# Substitutions in a minibinder against a Gemmatimonas MGMT family protein

The starting design was a helical minibinder of 91 residues that sat against its target, an MGMT family protein from Gemmatimonas sp., mainly through its third and fourth helices.

Target sequence: MSTRPAHPSTRSTRARSAVAKRDGAPAPHVKTLTDAKGSSYPPGRMLIASPLAVQDELASVPEGRVITAPQLRARLARRFGADYTCPITTGIFLRIVAEAALEEARAGEVPVWRVVSENGALLDKLPGGPERQAARLQAEGVAVVRRRSRWFVDDMEHVAMTG

Starting binder: MSEYESEDVQKLIDLFQKLVEKHEDLTPDEQKRFKAMKELVVEVIKSEDDDELIESAEDIAEEFFERVDLDEEDIDILIAFHEALAKIELQ

Backbone model:
Amino acid sequence: MSTRPAHPSTRSTRARSAVAKRDGAPAPHVKTLTDAKGSSYPPGRMLIASPLAVQDELASVPEGRVITAPQLRARLARRFGADYTCPITTGIFLRIVAEAALEEARAGEVPVWRVVSENGALLDKLPGGPERQAARLQAEGVAVVRRRSRWFVDDMEHVAMTG
Amino acid sequence: MSEYESEDVQKLIDLFQKLVEKHEDLTPDEQKRFKAMKELVVEVIKSEDDDELIESAEDIAEEFFERVDLDEEDIDILIAFHEALAKIELQ
């Protein structure tokens, strides 16, 4: 039995593979939003990225540095000529990227653990949880601390990406 | 009577039902969670001040969309969900 690369029609369980979801997602596109009272989305050109676009942007985050989710979204928006990037879909795409890297045995190559929240908090929903993310960051020399029940990067001014 | 007071709420309910029919490869547990999500979205819209229900609806919606192949229609529905929930939370 020869080894075959995964593709969208492969049956292994009833759940779709993360690689299939990453590769089959729509290309990045911009939605124009008009003024909506009470909306969390300001009017303007909002980027809907893709898992592949998120993965490609993470390649710019070197060992020993972190990027905040707002910084990641801002970089994506600049790349695609939008005013900002949808935070909800970007979070989902990041998790798809993380799961796809595990499926491909490339978890050490796709630096999803270097993404943190705006205030430096580690991300609850990455595979292995914030404890695994903390261990990955510590292995790269990034100091993390526990405050109450959450993990934080200790010195964001030193380790956060510029721009 | 007041359960479906806006076209936006009815539209979201209809789209949820269409999503179930569109994604035939959902497991029985996933189908149960989607049915619960539809019912929860209706309750969240009617409650207005229950932050715990709003958070639950957001989590279920995100979990569903992480489990299926995302096309542009699915992404539009996800955005519409969070927009509607954000409007309720800010009122």
């Amino acid at each position: 039995m020869s080894t075959r690369p995964a593709h969208p029609s492969t049956r292994s369980t009833r759940a779709r593979s993360a690689v299939a979801k990453r590769d089959g997602a729509p290309a990045p596109h911009v939605k124009t939003l008009t003024d909506a009272k009470g909306s969390s989305y300001p009017p303007g050109r909002m980027l809907i990225a893709s898992p592949l676009a998120v993965q490609d942007e993470l390649a710019s985050v070197p060992e020993g540095r972190v990027i905040t989710a707002p910084q990641l979204r801002a970089r994506l928006a600049r790349r695609f000529g939008a005013d900002y990037t949808c935070p909800i879909t970007t979070g989902i795409f990041l998790r798809i990227v993380a799961e796809a890297a595990l499926e491909e045995a490339r978890a050490g190559e796709v630096p999803v653990w270097r993404v943190v929240s705006e205030n430096g908090a580690l991300l609850d929903k990455l595979p292995g949880g914030p404890e695994r993310q903390a261990a990955r960051l510590q292995a790269e020399g990034v100091a993390v601390v526990r405050r109450r029940s959450r993990w934080f990067v200790d010195d964001m001014e030193h380790v956060a990406m510029t721009g | 009577m007041s359960e479906y007071e806006s076209e936006d709420v009815q539209k979201l309910i209809d789209l949820f039902q269409k999503l179930v029919e569109k994604h035939e490869d959902l497991t029985p547990d996933e189908q149960k969670r989607f049915k619960a999500m539809k019912e929860l979205v209706v309750e969240v819209i009617k409650s207005e001040d229950d932050d715990e229900l709003i958070e639950s609806a957001e989590d279920i919606a995100e979990e569903f969309f992480e489990r299926v192949d995302l096309d542009e229609e699915d992404i539009d529905i996800l955005i519409a969900f969070h927009e509607a929930l954000a409007k309720i939370e800010l009122q």

Helix 3 presented an acidic face: binder Asp59 and Glu62 paired with target Lys125, and Glu62 and Glu66 with target Arg95. In the next loop, binder Asp69 formed a salt bridge with target Arg16. Helix 4 supplied more nonpolar packing, with Ile75, Leu78, Ile79 and His82 covering target Pro26, Ile48, Ile88 and Ile92.

All structures here were computed, and every binding outcome is a prediction drawn from the modeled interface, with nothing measured.

## Step 1: E62S, D69G and I79V

The predicted effect of E62S, D69G and I79V was negative. The variant could not be placed reliably, leaving only the old contacts to reason from. Serine and glycine lacked the charges that had paired with target Arg95, Lys125 and Arg16, and valine offered less bulk toward target Ile48. Any of these could have contributed. The starting design remained the baseline.

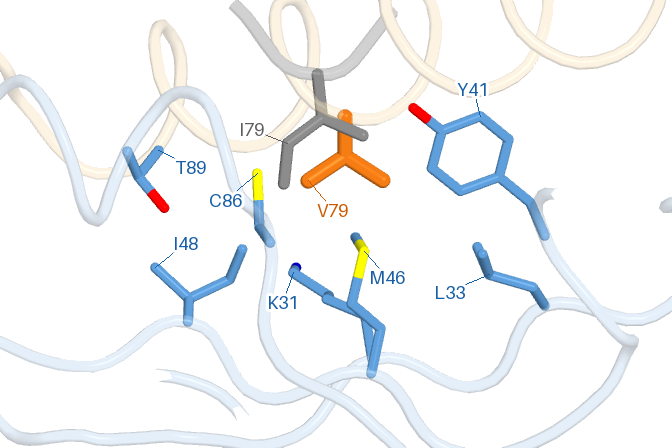
I79V beside target Lys31, Tyr41, Ile48 and Thr89, with the old side chain gray, the new one orange and target residues blue. The close-ups each come from a single predicted structure, whose polar contacts are dashed; the discussion ignores those that don't recur across predictions.

## Step 2: V42A

V42A was neutral in the prediction and was not kept. Neither valine nor alanine at this helix 2 position held a lasting contact with the target, which probably explains why trimming it mattered little.

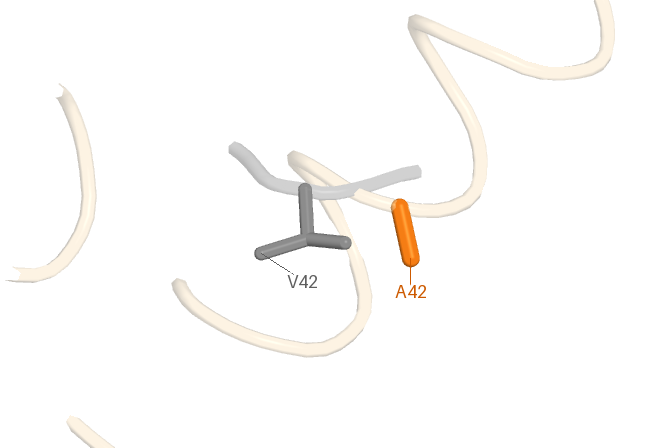
V42A, with the old binder laid onto the new pose and no target residue near enough to draw.

## Step 3: E62Q, E66A and V68T

Together, E62Q, E66A and V68T had a strongly negative predicted effect and were discarded. Binder Glu62 had paired with target Arg95 and Lys125, while Glu66 had paired with Arg95 and made a backbone hydrogen bond to target Lys21. Binder Val68 had only grazed that lysine. No dependable pose emerged for the variant. Removing acids from a basic patch is a plausible cause, though no substitution was tested alone.

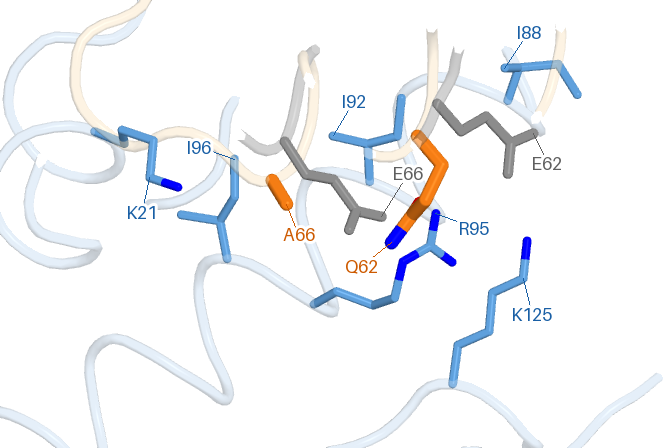
E62Q and E66A, with the variant laid onto the earlier pose, near target Lys21, Ile92, Arg95 and Lys125.

## Step 4: L70K, E72S and I79F

For L70K, E72S and I79F, the predicted effect was strongly negative, and the baseline stood. Binder Leu70 had lightly touched a largely nonpolar patch including target Pro26, Ile92 and Phe93. Binder Glu72 had rested on target Pro26 and His29, and Ile79 on target Ile48. The new pose was uncertain, so I can only suggest that a charge suited that patch poorly or that phenylalanine crowded its site.

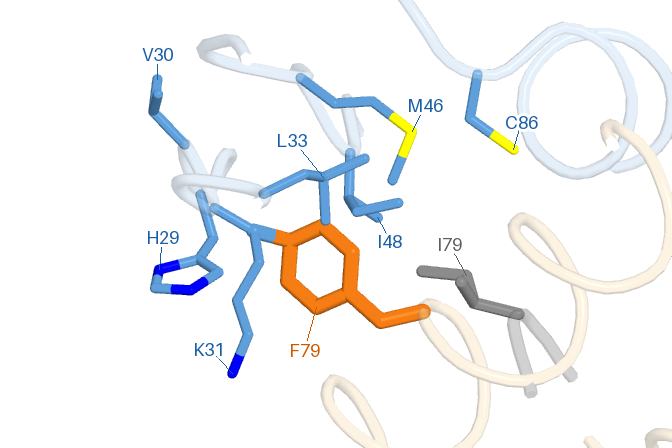
I79F among target His29, Lys31, Met46, Ile48 and Cys86.

## Step 5: E63D

E63D gave a positive predicted effect and became the baseline. The substitution kept the charge on helix 3 while shortening the side chain by one methylene. Neither residue contacted the target consistently, but neighboring binder Glu62 gained packing against target Ile88. A small change in how the helix settled may have been responsible.

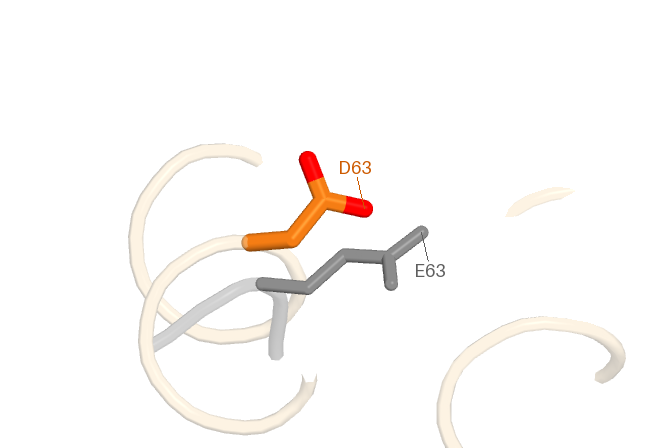
E63D, with no target residue close enough to show.

## Step 6: R67S, D69I and E83I

Combining R67S, D69I and E83I had a positive predicted effect, and all three were carried forward. In the baseline model, binder Arg67 and Asp69 only brushed target Ala15 and Lys21, and the starting salt bridge from Asp69 was absent. Afterward, Ser67 on helix 3 made a backbone hydrogen bond to target Arg16, and Ile69 nestled against target Arg16, Ala20, Lys21 and Gly24.

On helix 4, Ile83 gave up the glutamate's hydrogen bond to target Ser39, stayed against target Tyr41 and reached target Lys37. Elsewhere, binder Asp25 gained a salt bridge to target Arg16, and Ile79 gained packing with target Thr89. Isoleucine can lie along the carbon stems of arginine and lysine, so better packing is a reasonable inference, but the credit belongs to the set.

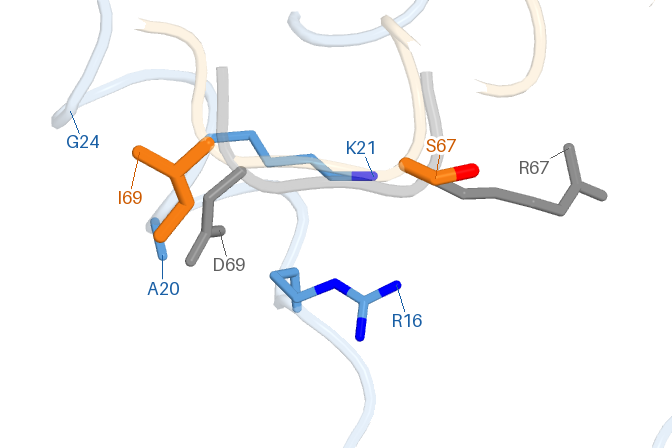
D69I and R67S near target Arg16, Ala20, Lys21 and Gly24, with the old binder laid onto the new pose.

## Step 7: D76N

The prediction for D76N was neutral, so aspartate stayed. Its salt bridge from helix 4 to target Lys31 became a hydrogen bond with asparagine, suggesting that a polar partner was enough for this lysine.

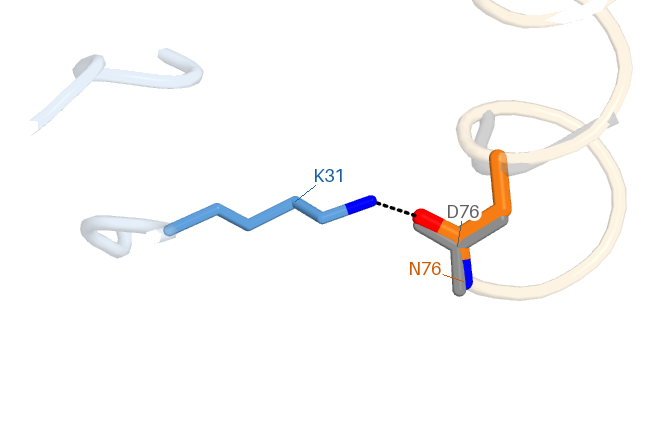
D76N next to target Lys31.

## Step 8: E43D

E43D left predicted binding essentially unchanged and was not adopted. This helix 2 position kept its charge and had no persistent target contact at either side chain length.

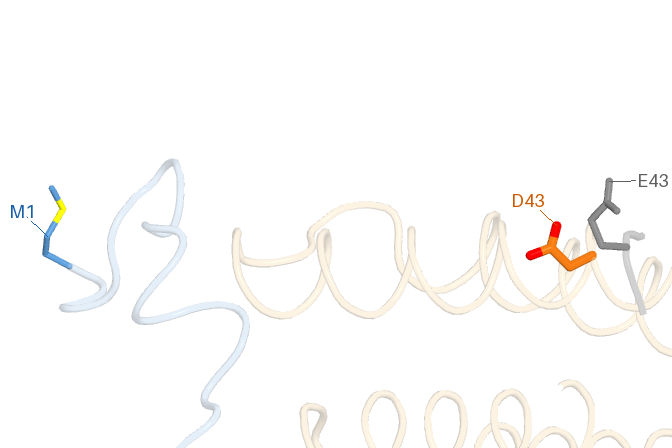
E43D, shown with target Met1.

## Step 9: E39Y, I79L and H82Y

The net predicted effect of E39Y, I79L and H82Y was neutral, and none was retained. Binder position 39, on helix 2, stayed out of regular contact. Binder Ile79 had lain against target Tyr41, Ile48, Cys86 and Thr89, whereas leucine met target Lys31, Met46 and Ile48. Binder Tyr82 kept the histidine's packing with target Ile88 but lost both its packing and its hydrogen bond with target Tyr41. Each change may have been tolerated, or gains and losses may have canceled.

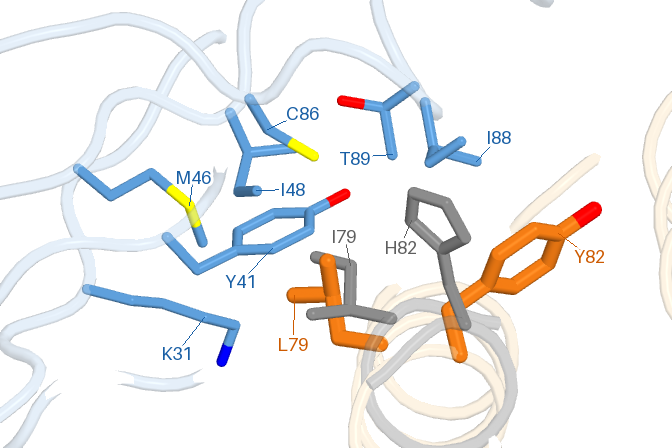
I79L and H82Y among target Lys31, Tyr41, Met46, Ile48 and Ile88.

## Step 10: Y4E, E5W and H82W

Y4E, E5W and H82W produced a large negative predicted effect and were dropped. Binder loop positions 4 and 5 had no stable target contacts before or after. Binder Trp82 still met target Ile88 but lost target Tyr41. The salt bridge from binder Asp25 to target Arg16 also disappeared, as did packing between binder Ile69 and target Ala20.

Position 82 had lost Tyr41 in step 9 without a net penalty, so that alone seems insufficient. The bulkier indole may have shifted the binder, although the loop substitutions cannot be excluded.

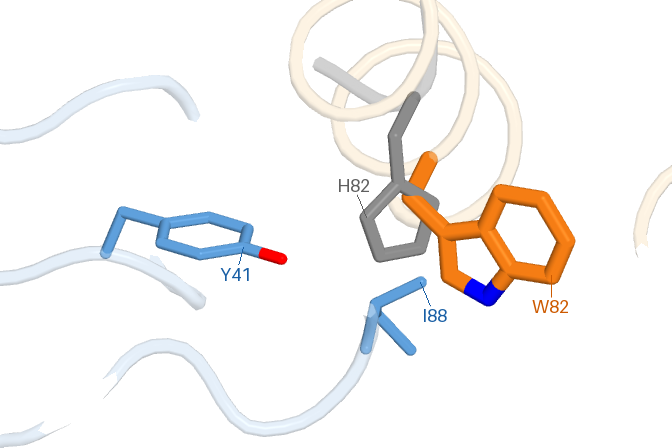
H82W beside target Tyr41 and Ile88.

## Step 11: Y4Q

With Y4Q, the predicted effect was neutral and the baseline held. Neither side chain engaged the target steadily. Tyrosine thus seemed dispensable here, though this did not show whether glutamate had been harmless.

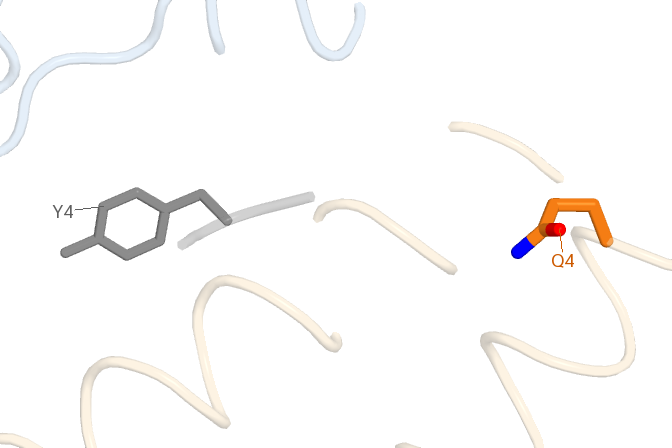
Y4Q, with the old binder laid onto the new pose and no target residue within drawing range.

## Step 12: T27S

T27S made no appreciable predicted difference and was set aside. In its loop, binder Thr27 had only skimmed target Arg14 and Arg16, and serine held no regular contact. Those glancing touches apparently contributed little.

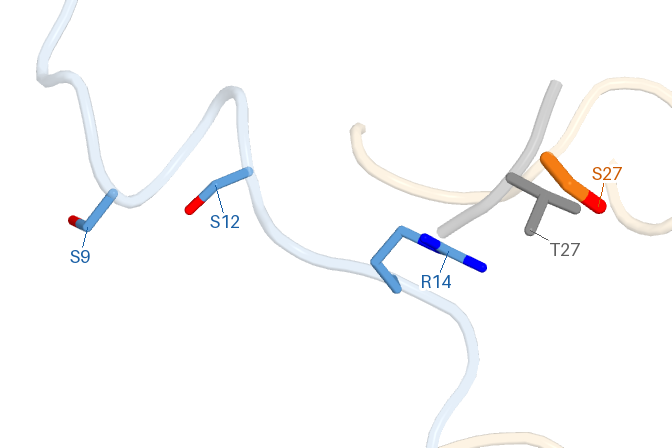
T27S near target Ser9, Ser12 and Arg14.

## Step 13: V68L

The predicted effect of V68L was positive, and it joined the baseline. Valine in this loop had grazed target Arg16 and Lys21, and leucine grazed only Lys21, so direct contact did not explain the gain. Elsewhere, binder Glu30 came to rest against target Arg16 and binder Asp63 formed a salt bridge with target Lys125, while binder Asp25 lost its bridge to Arg16. The larger side chain may have adjusted how the loop and nearby helices sat.

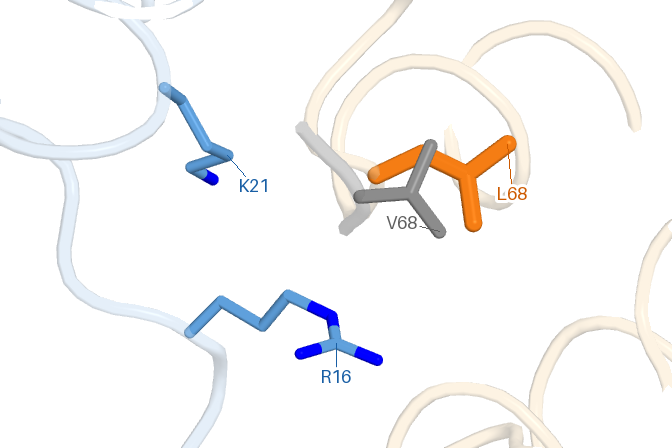
V68L alongside target Arg16 and Lys21.

## Step 14: E72K

E72K came out neutral in the prediction and was not carried forward. Lysine on helix 4 lay against target Pro26 and His29 just as glutamate had. The contact probably depended on the carbon stem both residues share more than on charge.

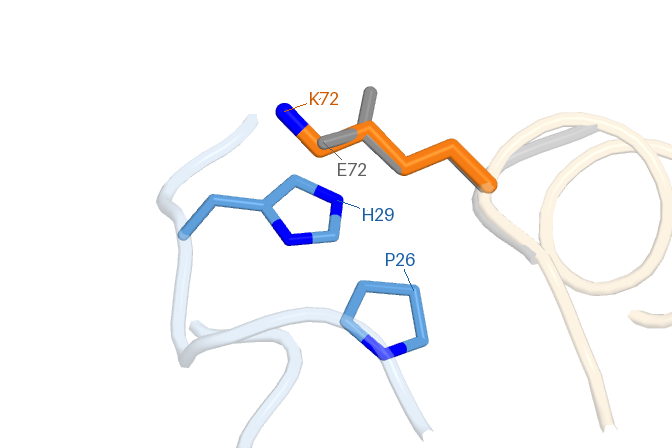
E72K against target Pro26 and His29.

## Step 15: L70S

A strongly negative predicted effect followed L70S, so leucine stayed. Binder Leu70 had made light contact with target Gly24, Ala25, Pro26, Ile92 and Phe93, while serine brushed only target Arg14, Gly24 and Pro26. Binder His23, Glu30 and Leu68 picked up contacts with target Arg14, but Glu30 lost its packing with target Arg16, and binder Ile69 lost target Arg16 and Ala20.

This lone substitution showed that a lightly touching residue could matter greatly. Leucine probably held the loop in shape beside a nonpolar surface, which would also fit the result for the set containing L70K.

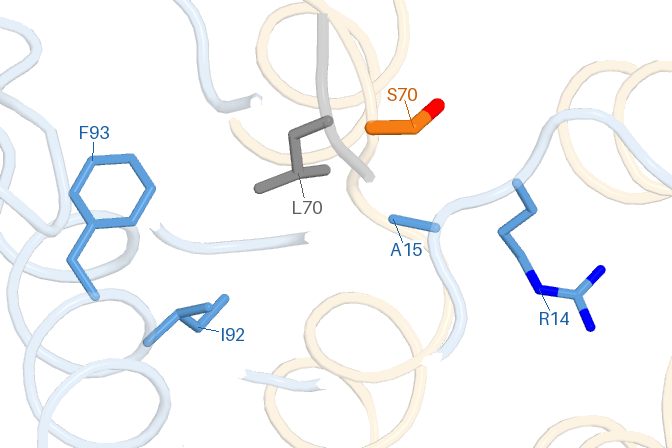
L70S with target Arg14, Ala15, Ile92 and Phe93.

## The final design

The best design was the baseline from step 13, carrying E63D, R67S, V68L, D69I and E83I. Relative to the start, the predicted effect was strongly positive, and the interface was modeled with confidence.

Final binder: MSEYESEDVQKLIDLFQKLVEKHEDLTPDEQKRFKAMKELVVEVIKSEDDDELIESAEDIAEDFFESLILDEEDIDILIAFHIALAKIELQ

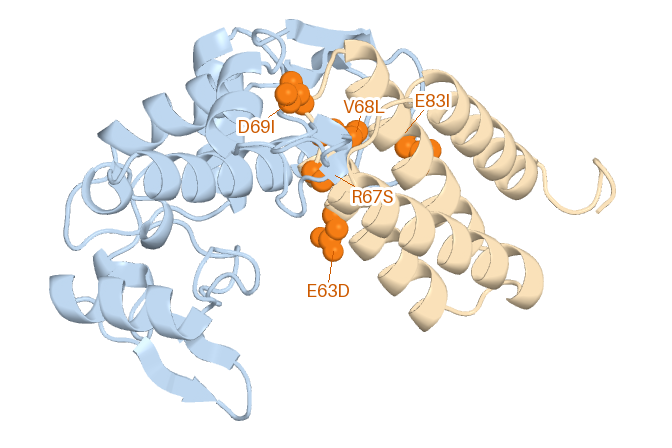
The whole final complex, with the target pale blue, the binder pale orange and side chains that differ from the start as orange spheres.

## What this target wants from a binder

The predictions favored an acidic helix 3, with binder Glu62, Asp63 and Glu66 facing target Arg95 and Lys125. They also favored a hydrophobic loop after it: Leu68, Ile69 against target Arg16, Ala20, Lys21 and Gly24, and especially Leu70. Binder Asp25, Thr27 and Glu30 gathered around the same arginine in the final model.

On helix 4, the favored design placed aliphatic side chains at 75, 78, 79 and 83 over the surface around target Pro26, Tyr41, Ile48 and Ile88, with binder His82 hydrogen bonding to Tyr41. Positions 75 and 78 were never varied, so their case rested on contacts alone. Binder position 76 accepted an acid or its amide, and 72 accepted either charge.

The clearest thing to avoid was a polar residue at binder position 70. The predictions also disfavored sets that removed the acids at 62 and 66, or placed phenylalanine at 79 or tryptophan at 82, although those substitutions were only seen in combination with others.